The binder covered a largely helical face of a ferritin-like domain-containing protein from Bacillota, where a strip of leucines, phenylalanines and methionines ran between a cluster of arginines and a patch of neutral polar side chains.

Target: MEQNNSNYQMHNNQQLQMEFEGLKQAVQGEMNDGLFYNYLISKAPTDEEKVILSAIKEEELRHSKQFEGIYRDFTGMGIKTDGYEKFEIPTSYFSGIKNALFNELRDVVKYRAIRRRLPEGVYKDLVFDIITDELMHASMLNYLLTLDNKKK

Starting minibinder, 72 residues: DLRKLLKMFKSLLKKITSSSDRKKYRKAFDDLEDFVDDVEEEKGGSYNLTDKEFDELFELTIKLNMIFIDDD

Backbone model:
């Protein structure tokens, strides 16, 4: 009886893990994005830009926790991430901001795919809000590009 | 929240100094605003977008975001 219950639970966890691989990747990606924003904050030439980048970073870290929360609610498991994901050092602050902008837009595509796989209700709504945050981040990064346009 | 998104894009319009870029941005912003108005009138909330409506939202915001990026 316990053997059968254990096999059933193991099978369900494997199936759920395969179905939610996108959530796991999203948690890892959002944490890596936070590290990249730390780099950009260290290079930002003005306090205004540091404040904006810090706000984006805080939202990225919140998104990581939110994706992990969804994953845990469905699987009963935590996500183990590599603590040291590396990023390529951009050639300049300006190019780093452009890279961040494109990453935010790529995340929109990835998170739409996650959203489609979620049931109607609070999880689908939560991922929609994350997607709109990513769109806002892209627009704020565009603003930073405008501020630094003089420095090309 | 679609209205927060609109407010943020509107604030960026005020910061555009190039007359040509401002005109392009204004047109794209007006299109996004029309879309949000239509969706809210029809659906009452942003969370009920169909995949087609979300595709349109994405395209509209991408157009706005790309105006400031130098693509050579």

All structures and binding changes here were computed, and none was measured. The binder met this face with helix 1, helix 3 and the loop before helix 3. Each variant was made from and compared with the best design so far, called the reference.

## N65L/F68V

On binder helix 3, N65 lay against target A138 and hydrogen-bonded to N142, which binder F68 also touched. Introducing N65L/F68V greatly raised predicted affinity.

L65 gave up the side-chain hydrogen bond, kept the backbone one and packed against target L105, A138 and N142, while V68 stayed on N142. Better nonpolar packing probably helped, though the two edits were not separated. This variant became the reference.

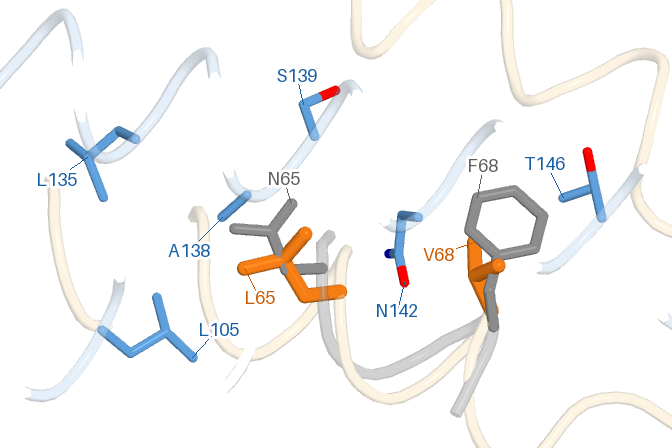
N65L/F68V near target L105, A138 and N142, with old side chains gray, new ones orange and target residues blue. The close-ups each come from a single predicted structure, whose polar contacts are dashed; the text counts only contacts that most of the models share.

## L2Y

L2, at the start of binder helix 1, only grazed target T132. The prediction for L2Y was that binding went down.

The tyrosine settled onto T132, but packing elsewhere was lost, including binder L65 against target L105. Accommodating the ring may have disturbed helix 3.

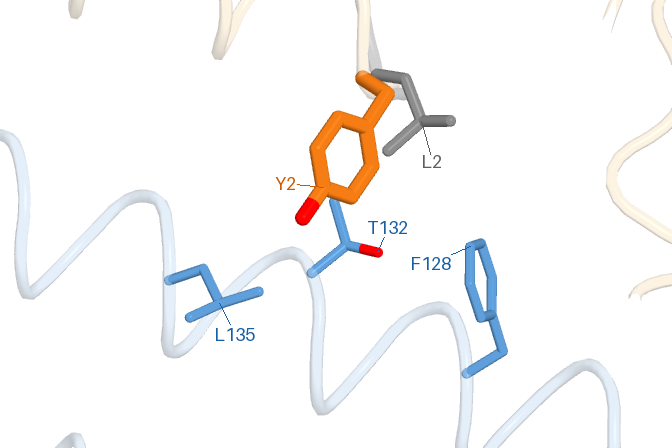
L2Y beside target F128, T132 and L135.

## K4Y/L65Q

Binder K4, on helix 1, brushed target M136, while L65 sat among target L105, A138 and N142. The K4Y/L65Q variant was predicted to bind far worse.

Y4 rested on M136, and Q65 hydrogen-bonded to target S139 and N142 but left L105. Polar bonds may have been a poor exchange for leucine's packing, although K4Y could share the blame.

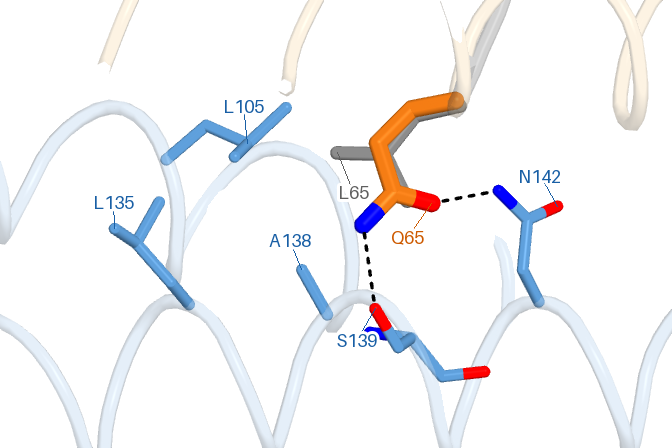
L65Q among target L105, S139 and N142.

## L5K

On binder helix 1, L5 nestled against target L135 and M136. With L5K, the modelled grip loosened sharply.

The binder could not be placed reliably, so there were no new contacts to read. A charge on this hydrophobic patch was the likely problem.

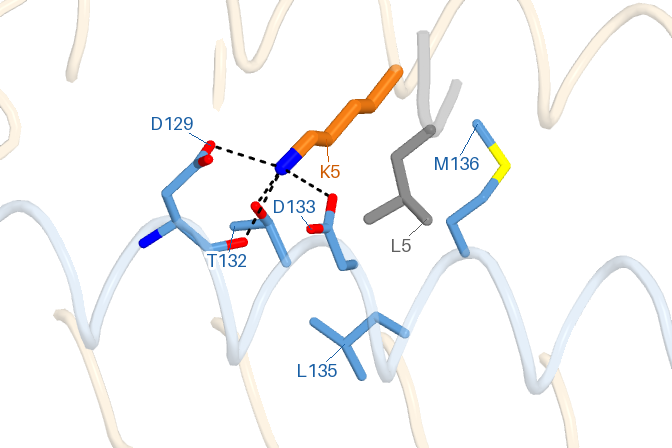
L5K near target L135 and M136.

## K4R/L49V

Binder K4 skimmed target M136, and L49, in the binder's loop, leaned on target F128. Introducing K4R/L49V left predicted affinity about the same.

R4 packed against M136 and V49 still reached F128, suggesting that a smaller hydrophobic residue could serve in the loop. Neither edit was kept.

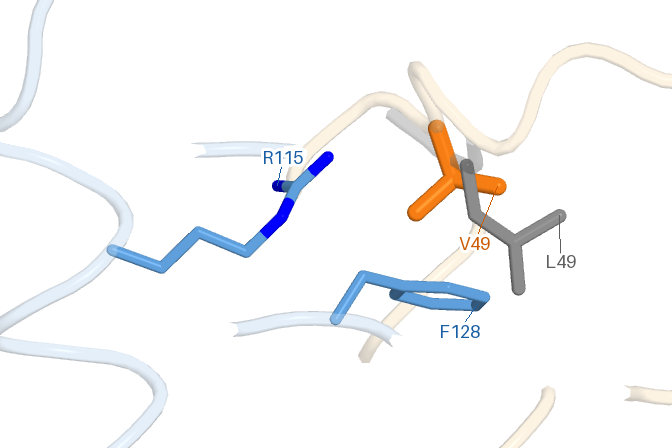
L49V beside target R115 and F128.

## D72V

The binder's C-terminal D72 made only glancing contact with target K152. For D72V, computed binding was up.

Valine lay against target L145 and T146, probably covering nonpolar surface that suited a carboxylate poorly. The edit joined the reference.

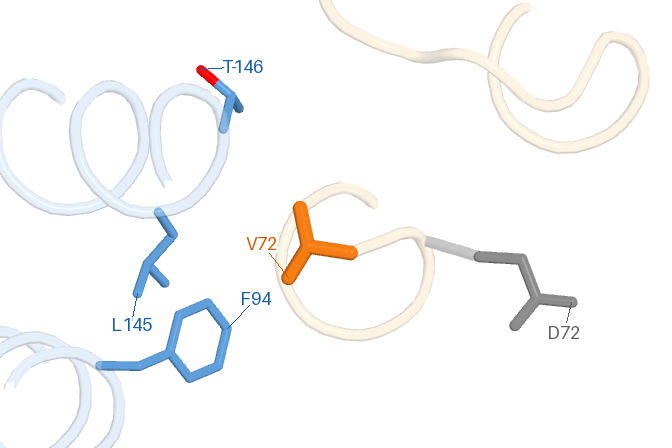
D72V near target L145 and T146, with the old binder laid onto the new pose.

## L5E

This edit put an acid in place of binder L5, which covered target L135 and M136. The L5E variant was expected to bind far worse.

E5 retained only L135, the pose shifted, and binder K15 came off target Y143. With both charges now penalized, the patch appeared to need a nonpolar partner.

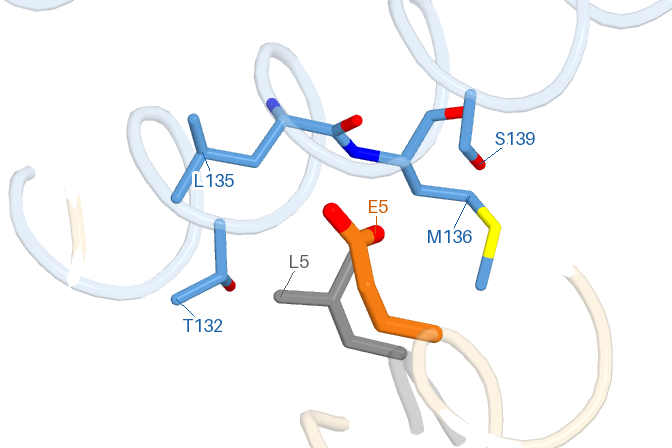
L5E near target L135 and M136.

## L65W/M66Y

On binder helix 3, L65 contacted target L105, A138 and N142, and its neighbor M66 touched target F102. The predicted grip of the L65W/M66Y variant loosened greatly.

Y66 stayed on F102. W65 added target L135 and a hydrogen bond to S139 but lost the backbone bond to N142, and binder F58 left L135. Crowding by tryptophan seemed likely, though it was not tested alone.

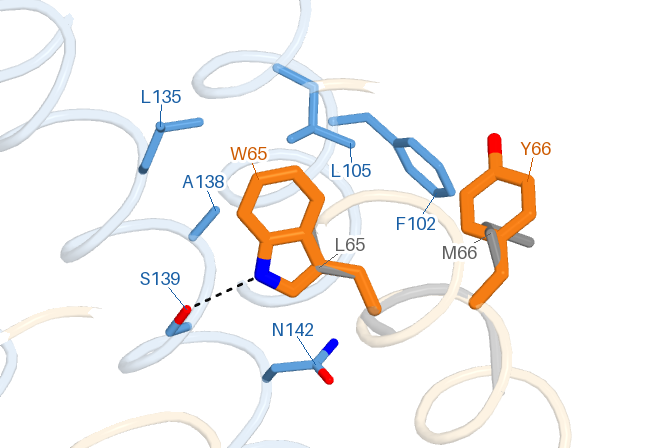
L65W/M66Y against target F102, L105, L135 and N142.

## V68N

V68, late in binder helix 3, rested against target N142. Introducing V68N lowered predicted affinity steeply.

Asparagine still touched N142, but binder M66 lost target F102 and binder V72 lost target T146. Asparagine is polar and a poor helix former, so it may have unsettled this end of the binder.

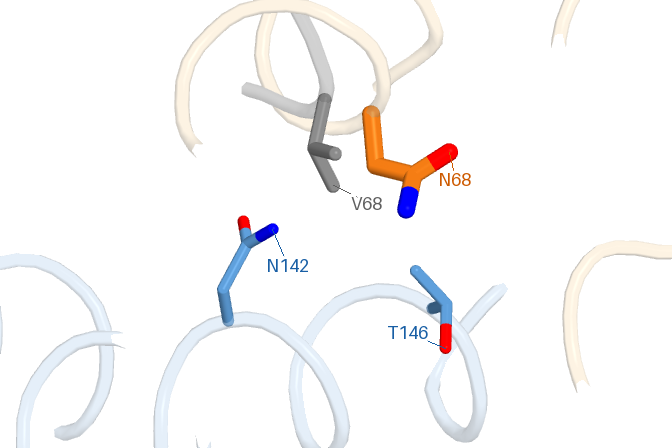
V68N beside target N142 and T146.

## N48K

In the binder's loop, N48 hydrogen-bonded to target R115 and D125 and touched F128. The computed call for N48K was weaker binding.

Lysine formed a salt bridge with D125 but gave up R115 and F128. That bridge apparently could not replace the compact amide's contacts, and the nearby arginine may have repelled the new charge.

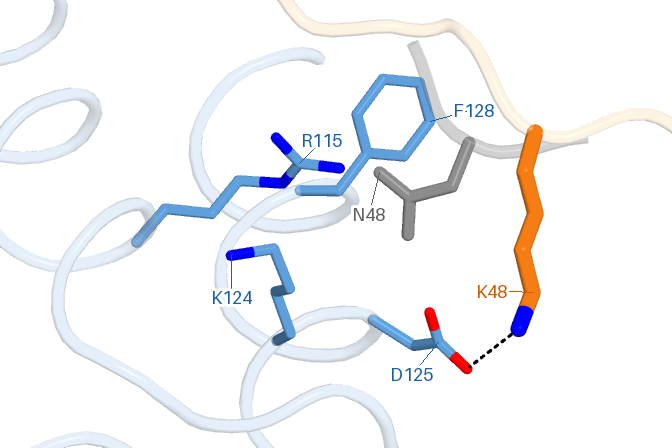
N48K among target R115, D125 and F128.

## L57E

L57, on binder helix 3, lay against target L135. The L57E variant was predicted to bind worse.

Glutamate scarcely reached L135, so the edit probably removed hydrophobic cover while bringing a charge near a nonpolar surface.

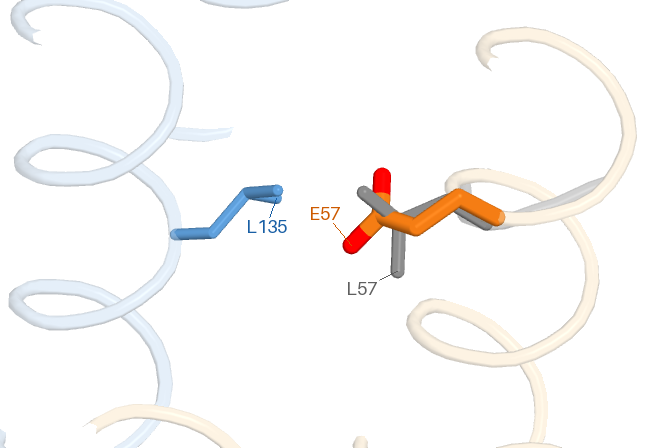
L57E beside target L135.

## I69V

Near the end of binder helix 3, I69 packed against target L101 and F102. The modelled grip of the I69V variant loosened.

Valine only brushed L101 and nearby residues and no longer met F102. Isoleucine's extra carbon seemed necessary to span the gap.

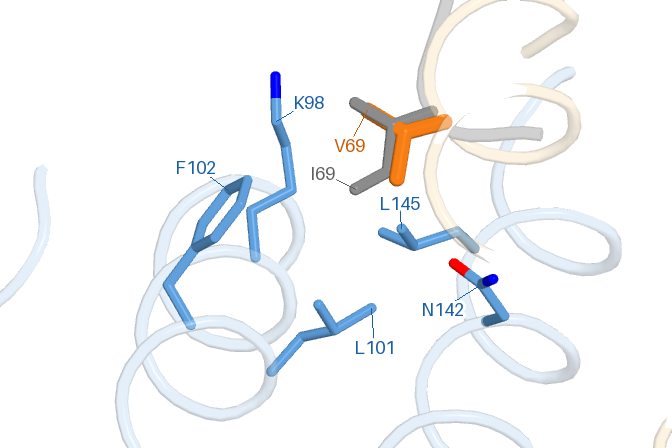
I69V near target L101, F102 and L145.

## I62A

Midway along binder helix 3, I62 touched target L105. Introducing I62A kept predicted affinity roughly level.

Alanine made no consistent contact with the target. The lost packing may have been dispensable because binder L65 also covered L105. The reference retained I62.

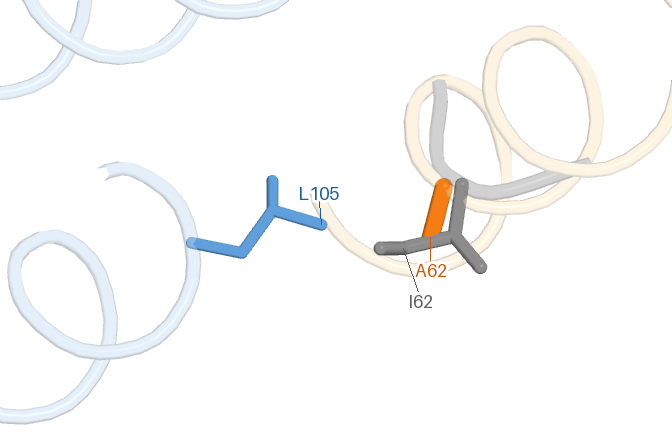
I62A opposite target L105.

## K4F/L5W

Binder K4 lay at the fringe of target M136, while binder L5 engaged both L135 and M136. For K4F/L5W, predicted binding was far down.

Both rings met M136, and W5 also touched target T132 and L135. Elsewhere, binder M8, N48 and D51 lost contacts with target M140, R115 and R116, respectively. The added bulk may have levered the binder away, though neither edit was isolated.

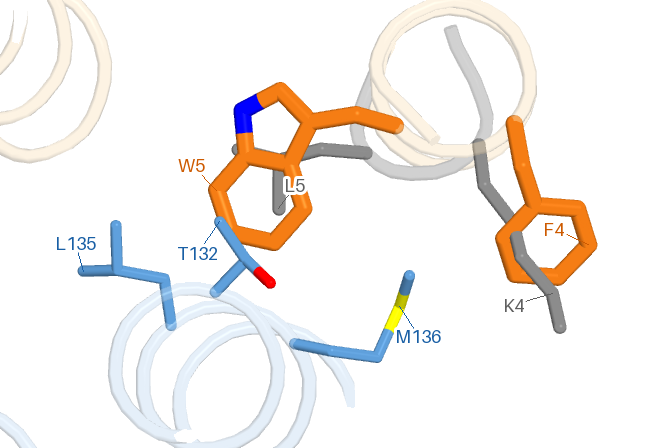
K4F/L5W near target T132, L135 and M136.

## T61S

T61, on binder helix 3, made marginal contact with target L135. The T61S variant was expected to bind about equally well.

Serine's contact was just as light, suggesting that threonine's methyl group contributed little. The edit was not carried forward.

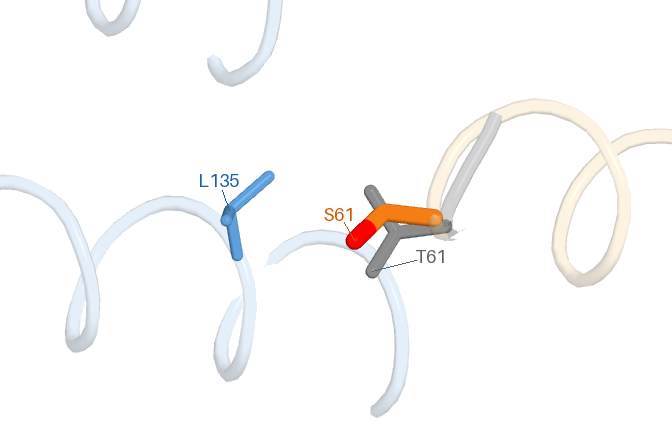
T61S beside target L135.

## K4D/L12V

On binder helix 1, K4 grazed target M136 and L12 rested on target Y143. With K4D/L12V, the computed grip loosened.

D4 and V12 kept those same contacts, which left the decline unexplained. Both residues favor helices less than those they replaced, so either might have contributed.

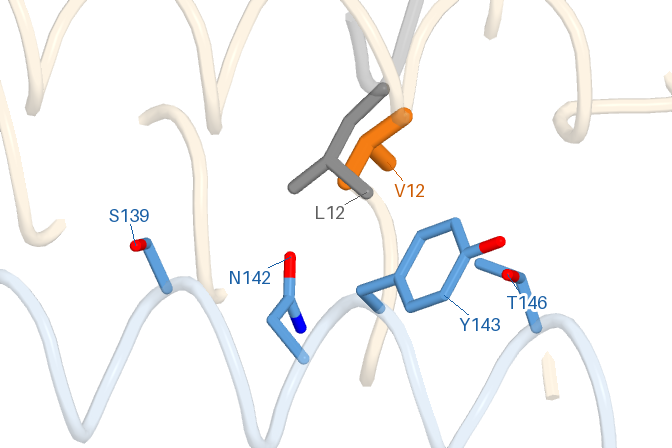
L12V near target S139 and Y143.

## L49E

Binder L49 leaned on target F128, with a backbone hydrogen bond to R115. Introducing L49E lowered predicted affinity.

Glutamate held no stable contact, and binder N48 and F54 both lost R115. Since valine had been tolerated, a hydrophobic side chain here probably anchored the loop.

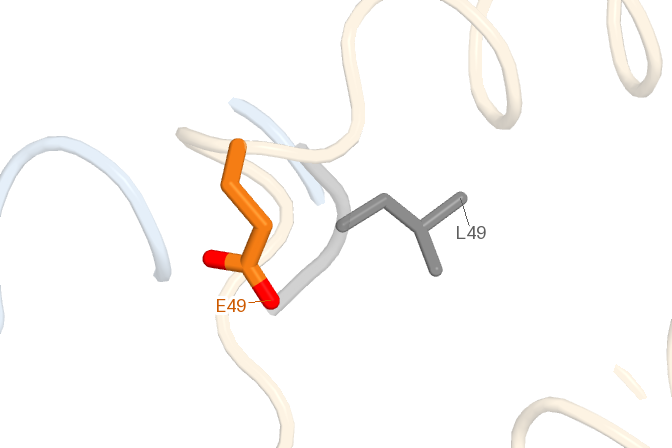
L49E, with the old binder laid onto the new pose and no target residue near enough to draw.

## F54M

Early in binder helix 3, F54 sat among target R112, R115, F128 and I131. The prediction for F54M was that binding went up.

Methionine kept all but R112, which binder F58 picked up, while binder D51 lost its backbone bond to R112 and its salt bridge to target R116. A flexible side chain may have fitted this site better than a rigid ring. The edit was kept.

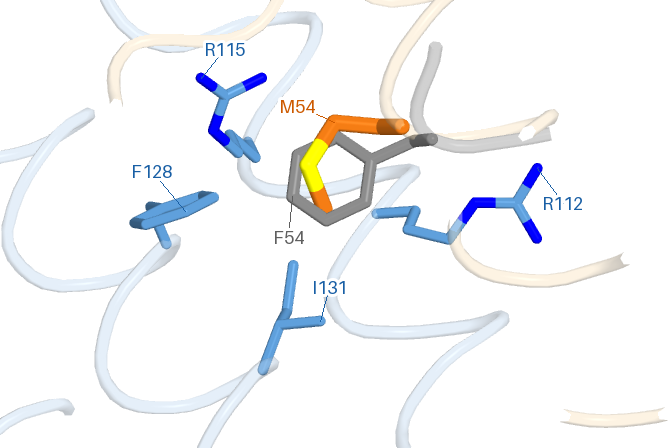
F54M among target R112, R115, F128 and I131.

## What the target wants

The best design combined F54M/N65L/F68V/D72V. It had a confidently modelled interface and was predicted to bind far better than the start.

Final binder: DLRKLLKMFKSLLKKITSSSDRKKYRKAFDDLEDFVDDVEEEKGGSYNLTDKEMDELFELTIKLLMIVIDDV

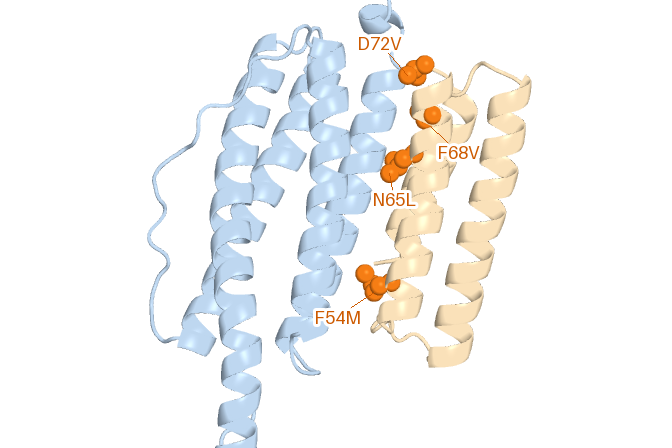
The final complex, with the target pale blue, the binder pale orange and the side chains changed from the start as orange spheres.

The predictions favored medium-sized hydrophobic side chains along the target's strip: binder L5 on target L135 and M136, L57 on L135, L65 between L105 and A138, and I69 on L101 and F102. Toward the binder's C terminus, they favored valine over asparagine at 68 and over aspartate at 72. Near target R115 and F128, they preferred the binder's flexible M54, hydrogen-bonding N48 and a nonpolar residue at 49. Binder positions 61 and 62 tolerated smaller side chains.

They disfavored charges at binder positions 5, 49 and 57, lysine at 48, tyrosine at 2 and a shorter residue at 69. Paired edits also argued, less directly, against tryptophan at 5 or 65 and glutamine at 65. Where a new hydrogen bond or salt bridge replaced a side chain's nonpolar packing, predicted binding fell.